User: The target is the SRCR domain of human scavenger receptor cysteine-rich type 1 protein M160.

Target sequence: LRLVNGDGPCSGTVEVKFQGQWGTVCDDGWNTTASTVVCKQLGCPFSFAMFRFGQAVTRHGKIWLDDVSCYGNESALWECQHREWGSHNCYHGEDVGVNCY

Starting binder: GFNLHMDIKAMSPDQLMYEGQKILVRVPRSLAAGLELSIEEAREIVDTFRENAAYLARLMEKNKGKRRLRKLLDFQREDFLVVADHVERRFLQ

Predicted starting complex, target first:
């Protein structure tokens, strides 16, 4: 898990590594609970885990996760409910980002 | 302090796609930098951010056919409420 194209290590577009490739997360079903899981997993502040528009590195990159649904106590984002890895109906205009404060 | 423009009611939906984020992060960023809020400042932030959330909800109703815009407005609406609730708990309770 990493944040890219943000203002620092705790801000940016959410990427997950799967099968050796970094890919983004679609914002379908995304909410503050999922943002909190991301911030916690990175060791970032999470008093204000807020949505940020994502900026994919390329428009041809992988989108790994869609319909992410978190309880809030997960230790990793992929432990939340989600569609099968790589299964989505999204484009990179729907990539999720977070700001952790 | 927080005497800058934090009211979003003058903004169109297109402006909110690019500017709403800037308003949202000003409070968390300032608190992280060590700024303290008076009770009066905290009350003003809470009230304004809750009014912003209500305004965004009304814009969502006026834009039912625009899926991407509604999703953006809903994310911002929730974030305004999260900030308001945190400020209220920290400075007004």
């Amino acid at each position: 898990l990493r944040l890219v194209n943000g203002d620092g290590p705790c801000s940016g577009t959410v990427e997950v590594k799967f099968q050796g490739q970094w890919g983004t997360v679609c914002d379908d079903g995304w909410n503050t609970t999922a943002s909190t899981v991301v911030c916690k997993q990175l060791g970032c502040p999470f008093s204000f885990a807020m949505f940020r528009f994502g900026q994919a590195v390329t428009r041809h990159g992988k989108i790994w996760l869609d319909d992410v649904s978190c309880y809030g106590n997960e230790s990793a984002l992929w432990e939340c409910q989600h569609r099968e890895w790589g299964s989505h109906n999204c484009y990179h205009g729907e990539d999720v980002g977070v700001n952790c404060y | 302090g927080f005497n800058l423009h934090m009211d979003i009611k003058a903004m169109s939906p297109d402006q909110l796609m690019y500017e709403g984020q800037k308003i949202l992060v000003r409070v968390p960023r300032s608190l992280a930098a060590g700024l303290e809020l008076s009770i009066e400042e905290a009350r003003e932030i809470v009230d304004t951010f809750r009014e912003n959330a209500a305004y965004l909800a009304r814009l969502m109703e006026k834009n039912k056919g625009k899926r991407r815009l509604r999703k953006l407005l809903d994310f911002q609406r929730e974030d305004f409420l999260v900030v308001a609730d945190h400020v209220e708990r920290r400075f007004l309770q």

Reply: None of these binders has been made or tested, so every structure and binding effect is a prediction.

User: What is the expected effect of mutating the binder's phenylalanine 75 to methionine?

Reply: It is expected to diminish binding. Phe75, on helix 3, rests against the target's Asp27, Trp30 and Phe51, and with methionine no reliable complex emerges. A flexible thioether may fill this aromatic patch less well.

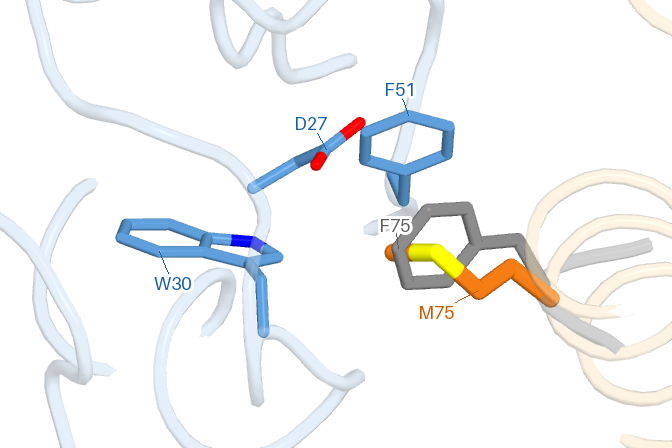
Phenylalanine 75 to methionine, with the old side chain gray, the new one orange, and target Asp27, Trp30 and Phe51 blue. Throughout, dashed lines are the polar contacts of just the one model drawn; some don't hold up in repeat predictions, and the text doesn't count them.

User: Evaluate phenylalanine 75 to leucine: better, worse or equivalent?

Reply: Probably a worse binder, as modelled. Leucine still touches the target's Trp30 and Phe51 but no longer reaches Asp27, suggesting that it covers too little of the patch.

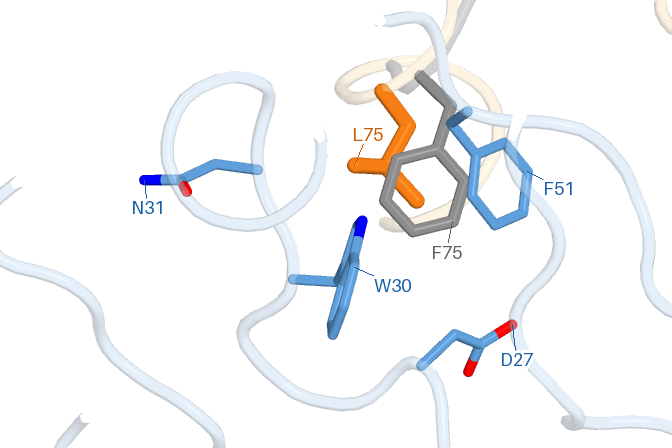
Phenylalanine 75 to leucine, beside target Asp27, Trp30 and Phe51.

User: Does combining methionine 17 to isoleucine, phenylalanine 75 to lysine and aspartate 79 to asparagine gain or lose affinity?

Reply: Neither; predicted affinity is about unchanged, and the start remains the current lead. Ile17 sits more firmly on target Phe53, Lys75 hydrogen-bonds to the target backbone at Asp27 and Trp30, and Asn79 keeps aspartate's contacts. Lost packing at binder Val25 and Pro28 may offset the gains.

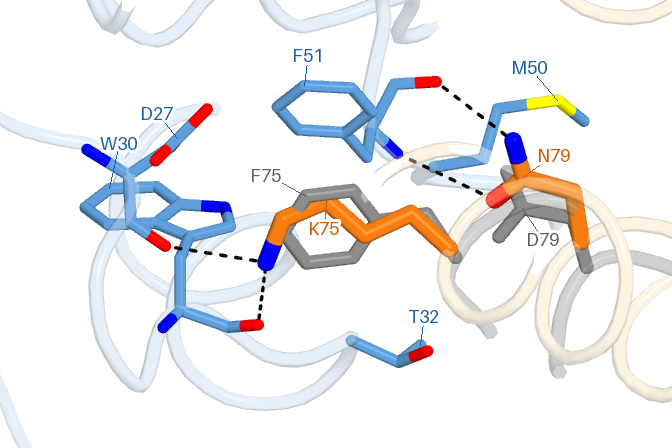
Phenylalanine 75 to lysine and aspartate 79 to asparagine, with target Asp27, Trp30, Met50 and Phe51.

User: Say what glutamine 21 to methionine, proline 28 to phenylalanine and arginine 29 to leucine do to the interaction.

Reply: They are predicted to loosen it, leaving the binder's placement uncertain. On helix 1, Gln21 only grazes the target, Pro28 nestles against its Phe48, Met50 and Tyr101, and Arg29 bonds to its Asp7 and Tyr101. Crowding or lost polar contacts could be responsible.

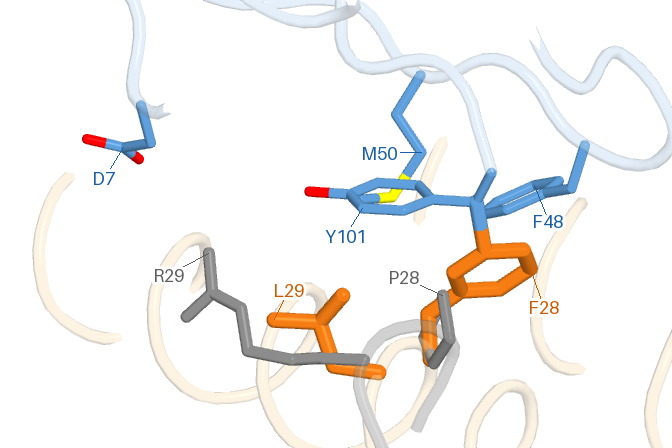
Proline 28 to phenylalanine and arginine 29 to leucine, with target Asp7, Phe48, Met50 and Tyr101.

User: What should I expect from leucine 35 to glutamate?

Reply: It is expected to enhance binding, and this variant becomes the current lead. Neither residue at this loop position touches the target consistently, so the contacts do not explain the gain.

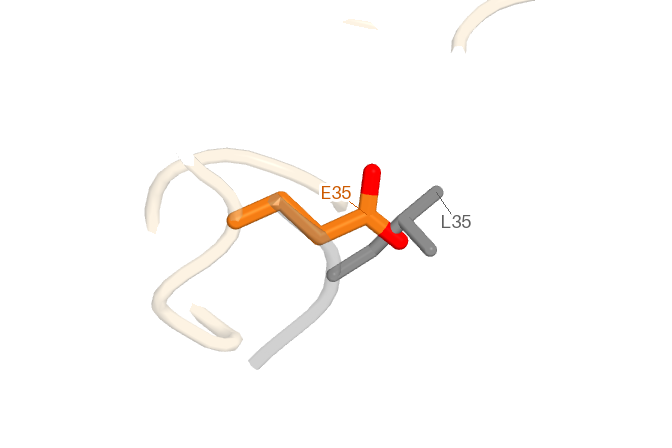
Leucine 35 to glutamate, with no target residue nearby.

User: On that background, is phenylalanine 75 to lysine with aspartate 79 to asparagine better, worse or equivalent?

Reply: A worse binder, by prediction. Lys75 again trades packing on target Trp30 for backbone hydrogen bonds, while Asn79 still meets target Met50 and Phe51. Helix 1 gains some contacts but loses packing on the target's Met50 and Phe53, a possible cost.

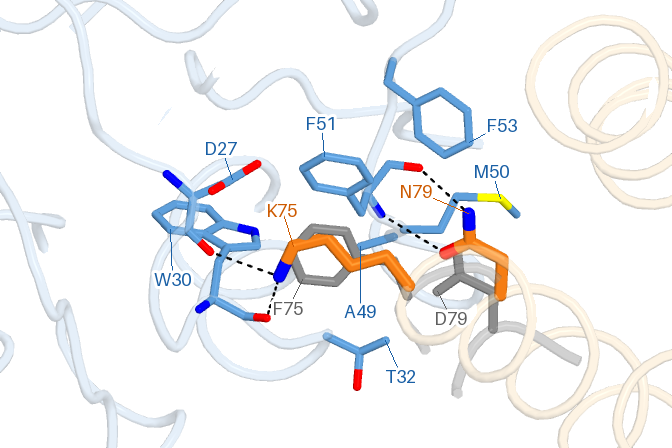
Phenylalanine 75 to lysine and aspartate 79 to asparagine, near target Asp27, Trp30, Met50 and Phe51.

User: Does that same pair plus valine 25 to aspartate gain or lose affinity?

Reply: Neither; computed affinity roughly matches the current lead, which stays. Asp25 keeps valine's packing on target Tyr101 and adds hydrogen bonds to it and Asn99. Since the pair alone fares worse, Asp25 appears to compensate, perhaps through those bonds.

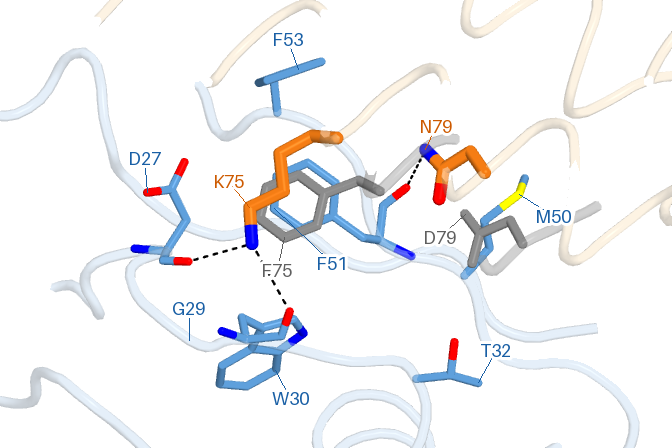
Phenylalanine 75 to lysine and aspartate 79 to asparagine, with target Asp27, Trp30, Phe51 and Phe53.

User: What do arginine 29 to aspartate, leucine 72 to arginine and aspartate 79 to asparagine do to the interaction?

Reply: They loosen the modelled interaction greatly. Position 29 lets go of target Tyr101, while position 79 keeps its contacts. Arg72 reaches the target's Gly93 backbone but gives up Phe51 and puts a charge beside Phe53. That may be unfavorable, though no mutation is isolated here.

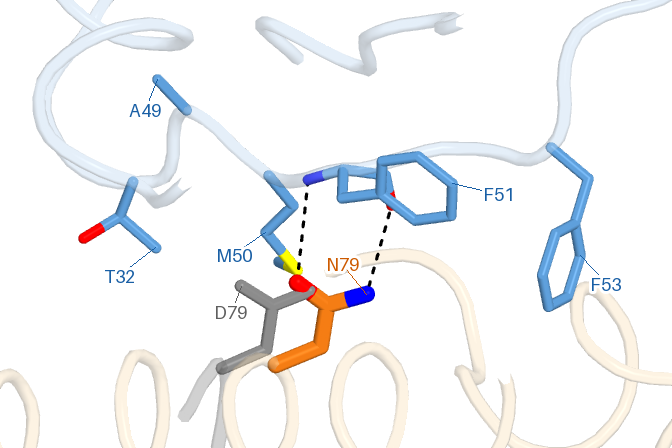
Aspartate 79 to asparagine, beside target Met50, Phe51 and Phe53.

User: How is proline 28 to glutamine expected to affect binding?

Reply: It is expected to have little effect, so proline stays. Glutamine keeps the same packing partners and adds hydrogen bonds to the target backbone at Phe48 and Asn99. Binder Leu72 and Gln76 lose touch with target Phe53, possibly cancelling the benefit.

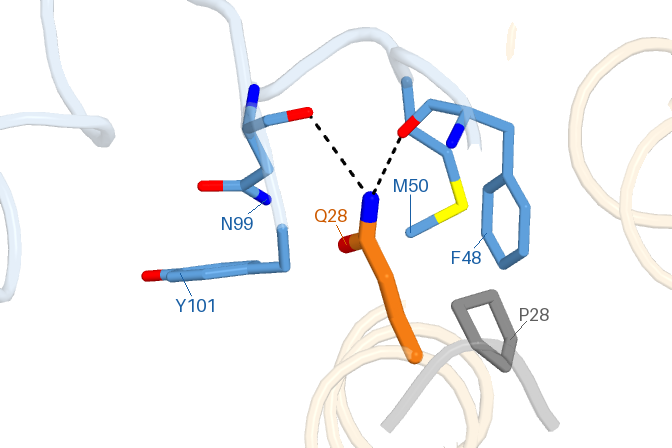
Proline 28 to glutamine, among target Phe48, Met50, Asn99 and Tyr101.

User: Evaluate proline 28 to leucine, glutamine 76 to tryptophan and valine 83 to phenylalanine together.

Reply: A far worse binder is predicted, with no dependable bound arrangement. Pro28 and Val83 already touch target Phe48, and Gln76 touches target Phe53, so enlarging all three may overfill the interface.

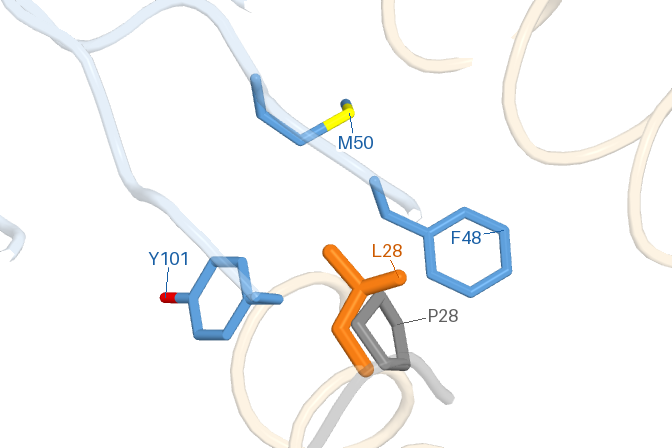
Proline 28 to leucine, with target Phe48, Met50 and Tyr101.

User: Does valine 83 to leucine gain or lose affinity?

Reply: It loses predicted affinity. Either residue lies against target Phe48, but with leucine the helix 1 contacts shift, and binder Leu24 leaves target Met50. The longer side chain may nudge the binder out of register.

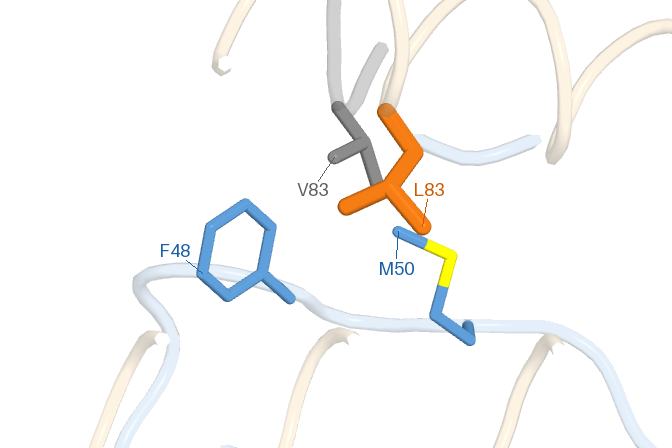
Valine 83 to leucine, beside target Phe48 and Met50.

User: Say what leucine 24 to valine, valine 25 to histidine and leucine 31 to tyrosine do.

Reply: They are predicted to loosen the interaction sharply. Val24 and Tyr31 retain target Met50 and Phe48 respectively, while His25 shifts from target Tyr101 to Met50 and Asn99. Binder Pro28 and Arg29 also lose Tyr101, so helix 1 may be poorly seated.

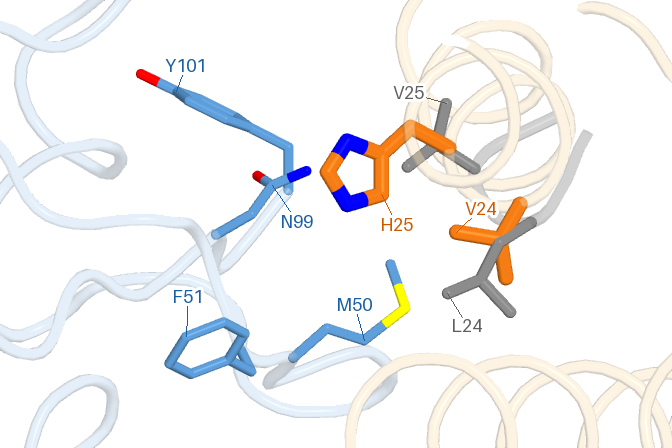
Valine 25 to histidine and leucine 24 to valine, with target Met50, Asn99 and Tyr101.

User: What is the expected effect of methionine 17 to isoleucine, glutamate 78 to glutamine and histidine 86 to phenylalanine?

Reply: They are expected to enhance binding slightly, and all three enter the current lead. Ile17 keeps target Phe53. Gln78 stays against target Asn31 and now hydrogen-bonds to the Thr32 backbone, while Phe86 extends histidine's contact with target Phe48 to Ser47. Broader nonpolar packing may help, but the credit cannot be divided.

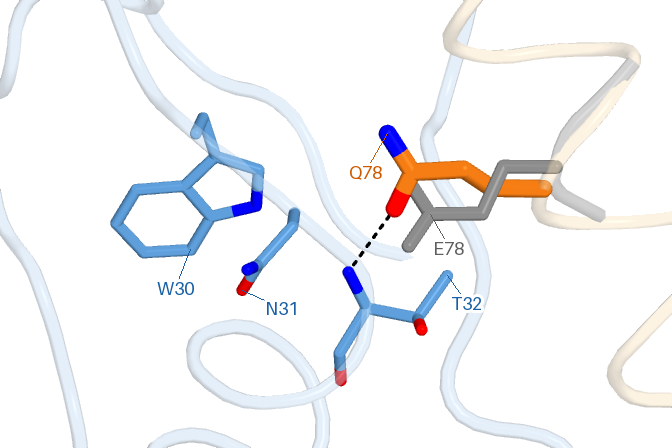
Glutamate 78 to glutamine, near target Trp30, Asn31 and Thr32.

User: Better, worse or equivalent: glutamine 78 to asparagine, aspartate 79 to methionine and valine 83 to phenylalanine?

Reply: Far worse, as computed, and the binder finds no convincing position. Asn78 has less reach, Met79 cannot reproduce aspartate's hydrogen bond to the target's Phe51 backbone, and Phe83 may crowd target Phe48. Any of these could contribute.

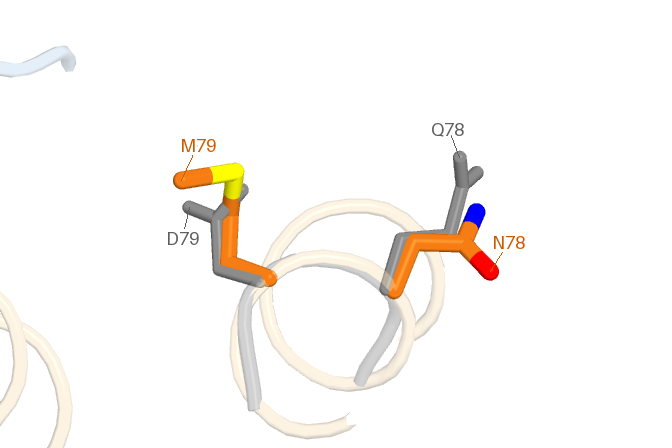
Aspartate 79 to methionine and glutamine 78 to asparagine, with the old binder overlaid on the new pose.

User: Does phenylalanine 75 to lysine alone gain or lose affinity?

Reply: It loses a great deal of predicted affinity. Lysine hydrogen-bonds to the target's Asp27 backbone but lacks the ring's contact with target Phe53. Binder Arg67 also loses its salt bridges to target Asp28 and Glu94, which may add to the cost.

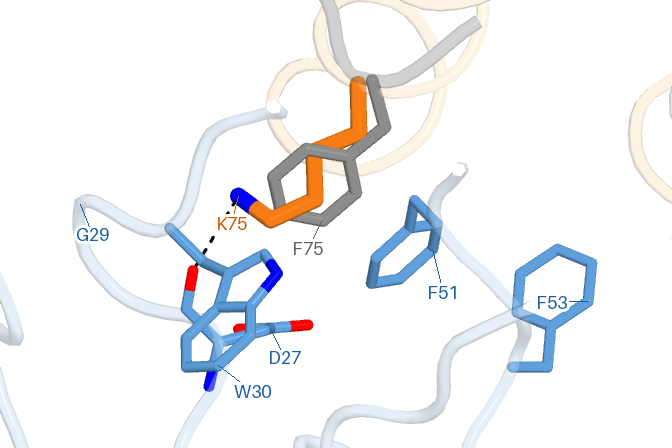
Phenylalanine 75 to lysine, with target Asp27, Trp30, Phe51 and Phe53.

User: What do valine 25 to glutamine and aspartate 79 to asparagine do to the interaction?

Reply: They tighten the modelled interaction, and both join the current lead. Val25 only brushes the target in this background, whereas Gln25 hydrogen-bonds to its Tyr101. Asn79 preserves the contacts with target Met50 and Phe51 while removing a charge beside them. Either change could be helping.

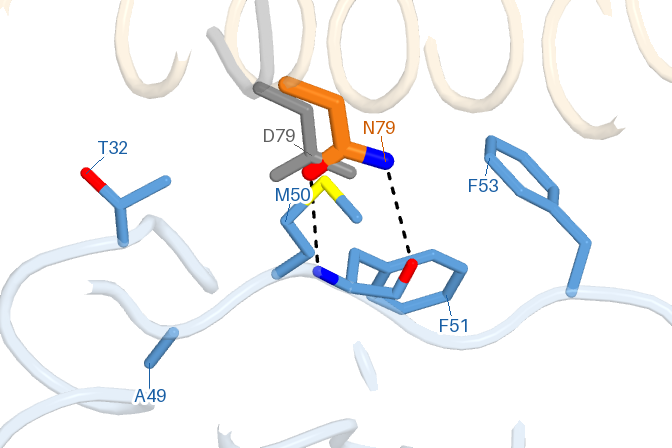
Aspartate 79 to asparagine, near target Met50, Phe51 and Phe53.

User: What should I expect from glutamine 25 to tyrosine, asparagine 79 to arginine and phenylalanine 86 to threonine?

Reply: They are expected to diminish binding greatly, and no trustworthy complex results. The larger residues may disrupt hydrogen bonds to target Tyr101 and Phe51, while threonine offers less surface to target Ser47 and Phe48.

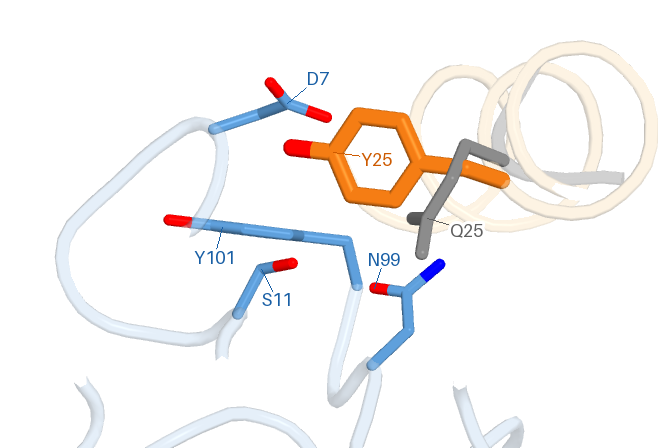
Glutamine 25 to tyrosine near target Asp7, Asn99 and Tyr101, with the old binder overlaid on the new pose.

User: Evaluate proline 28 to alanine, arginine 29 to aspartate and phenylalanine 75 to lysine.

Reply: A better binder is predicted, and it becomes the current lead. Ala28 keeps the target's Phe48 and Tyr101, and position 29 makes little contact before or after. Lys75 retains all four of the ring's partners and hydrogen-bonds to the target backbone at Asp27 and Trp30.

Given its earlier results, lysine seems to depend on its surroundings. Gln25, Asn79 or removing proline from helix 1 may help it settle, but this variant does not isolate its contribution.

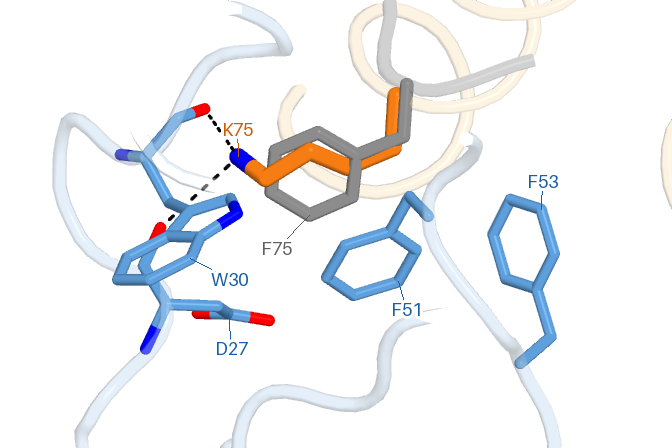
Phenylalanine 75 to lysine, among target Asp27, Trp30, Phe51 and Phe53.

User: Does combining glutamine 21 to valine, arginine 67 to histidine and arginine 68 to glycine gain or lose affinity?

Reply: Neither; predicted affinity is about the same, and the current lead stands. Val21 keeps target Phe53. Arg67's salt bridges and Arg68's hydrogen bond to target Gly93 disappear, suggesting that they are dispensable in this background.

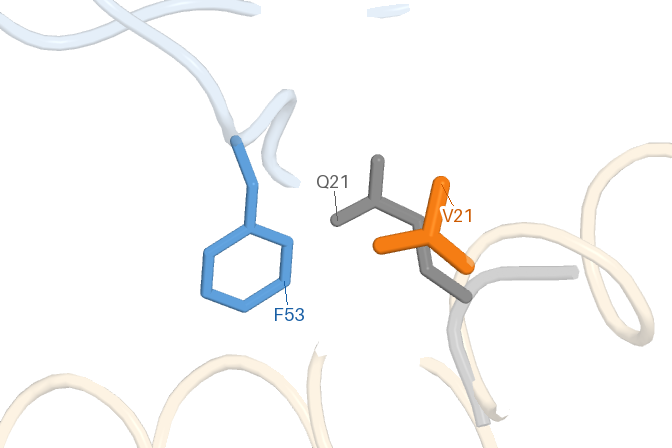
Glutamine 21 to valine, beside target Phe53.

User: Which design is best overall?

Reply: The current lead, which is predicted to bind far better than the start. It carries Ile17, Gln25, Ala28, Asp29, Glu35, Lys75, Gln78, Asn79 and Phe86, and its interface is modelled with confidence.

Final sequence: GFNLHMDIKAMSPDQLIYEGQKILQRVADSLAAGEELSIEEAREIVDTFRENAAYLARLMEKNKGKRRLRKLLDKQRQNFLVVADFVERRFLQ

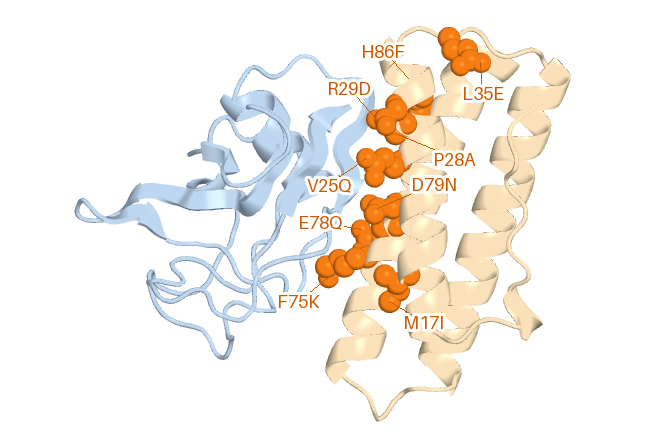
The final complex, with the target pale blue, the binder pale orange and the mutated side chains as orange spheres.

User: What does this target want from a binder?

Reply: The predictions favor two helices covering the target's Phe48, Met50, Phe51, Phe53 and Tyr101. Nonpolar binder residues at 17, 24, 31, 72 and 86 supply much of that packing, alongside compact ones at 28 and 83, although glutamine is tolerated at 28.

They also favor hydrogen-bonding side chains: Gln25 toward target Tyr101, and Gln78 and Asn79 toward the target backbone. Binder Lys71 pairs with the target's acidic Asp27, Asp28 and Glu94, though no variant probes it. Position 75 suits phenylalanine, or lysine when accompanied by changes like those in the final design. Glutamate is preferred to leucine at 35 for no evident reason.

The predictions disfavor methionine and probably leucine at 75, lysine introduced there alone, and leucine at 83. They also argue against combinations that put bulky side chains at 25, 28, 79 or 83.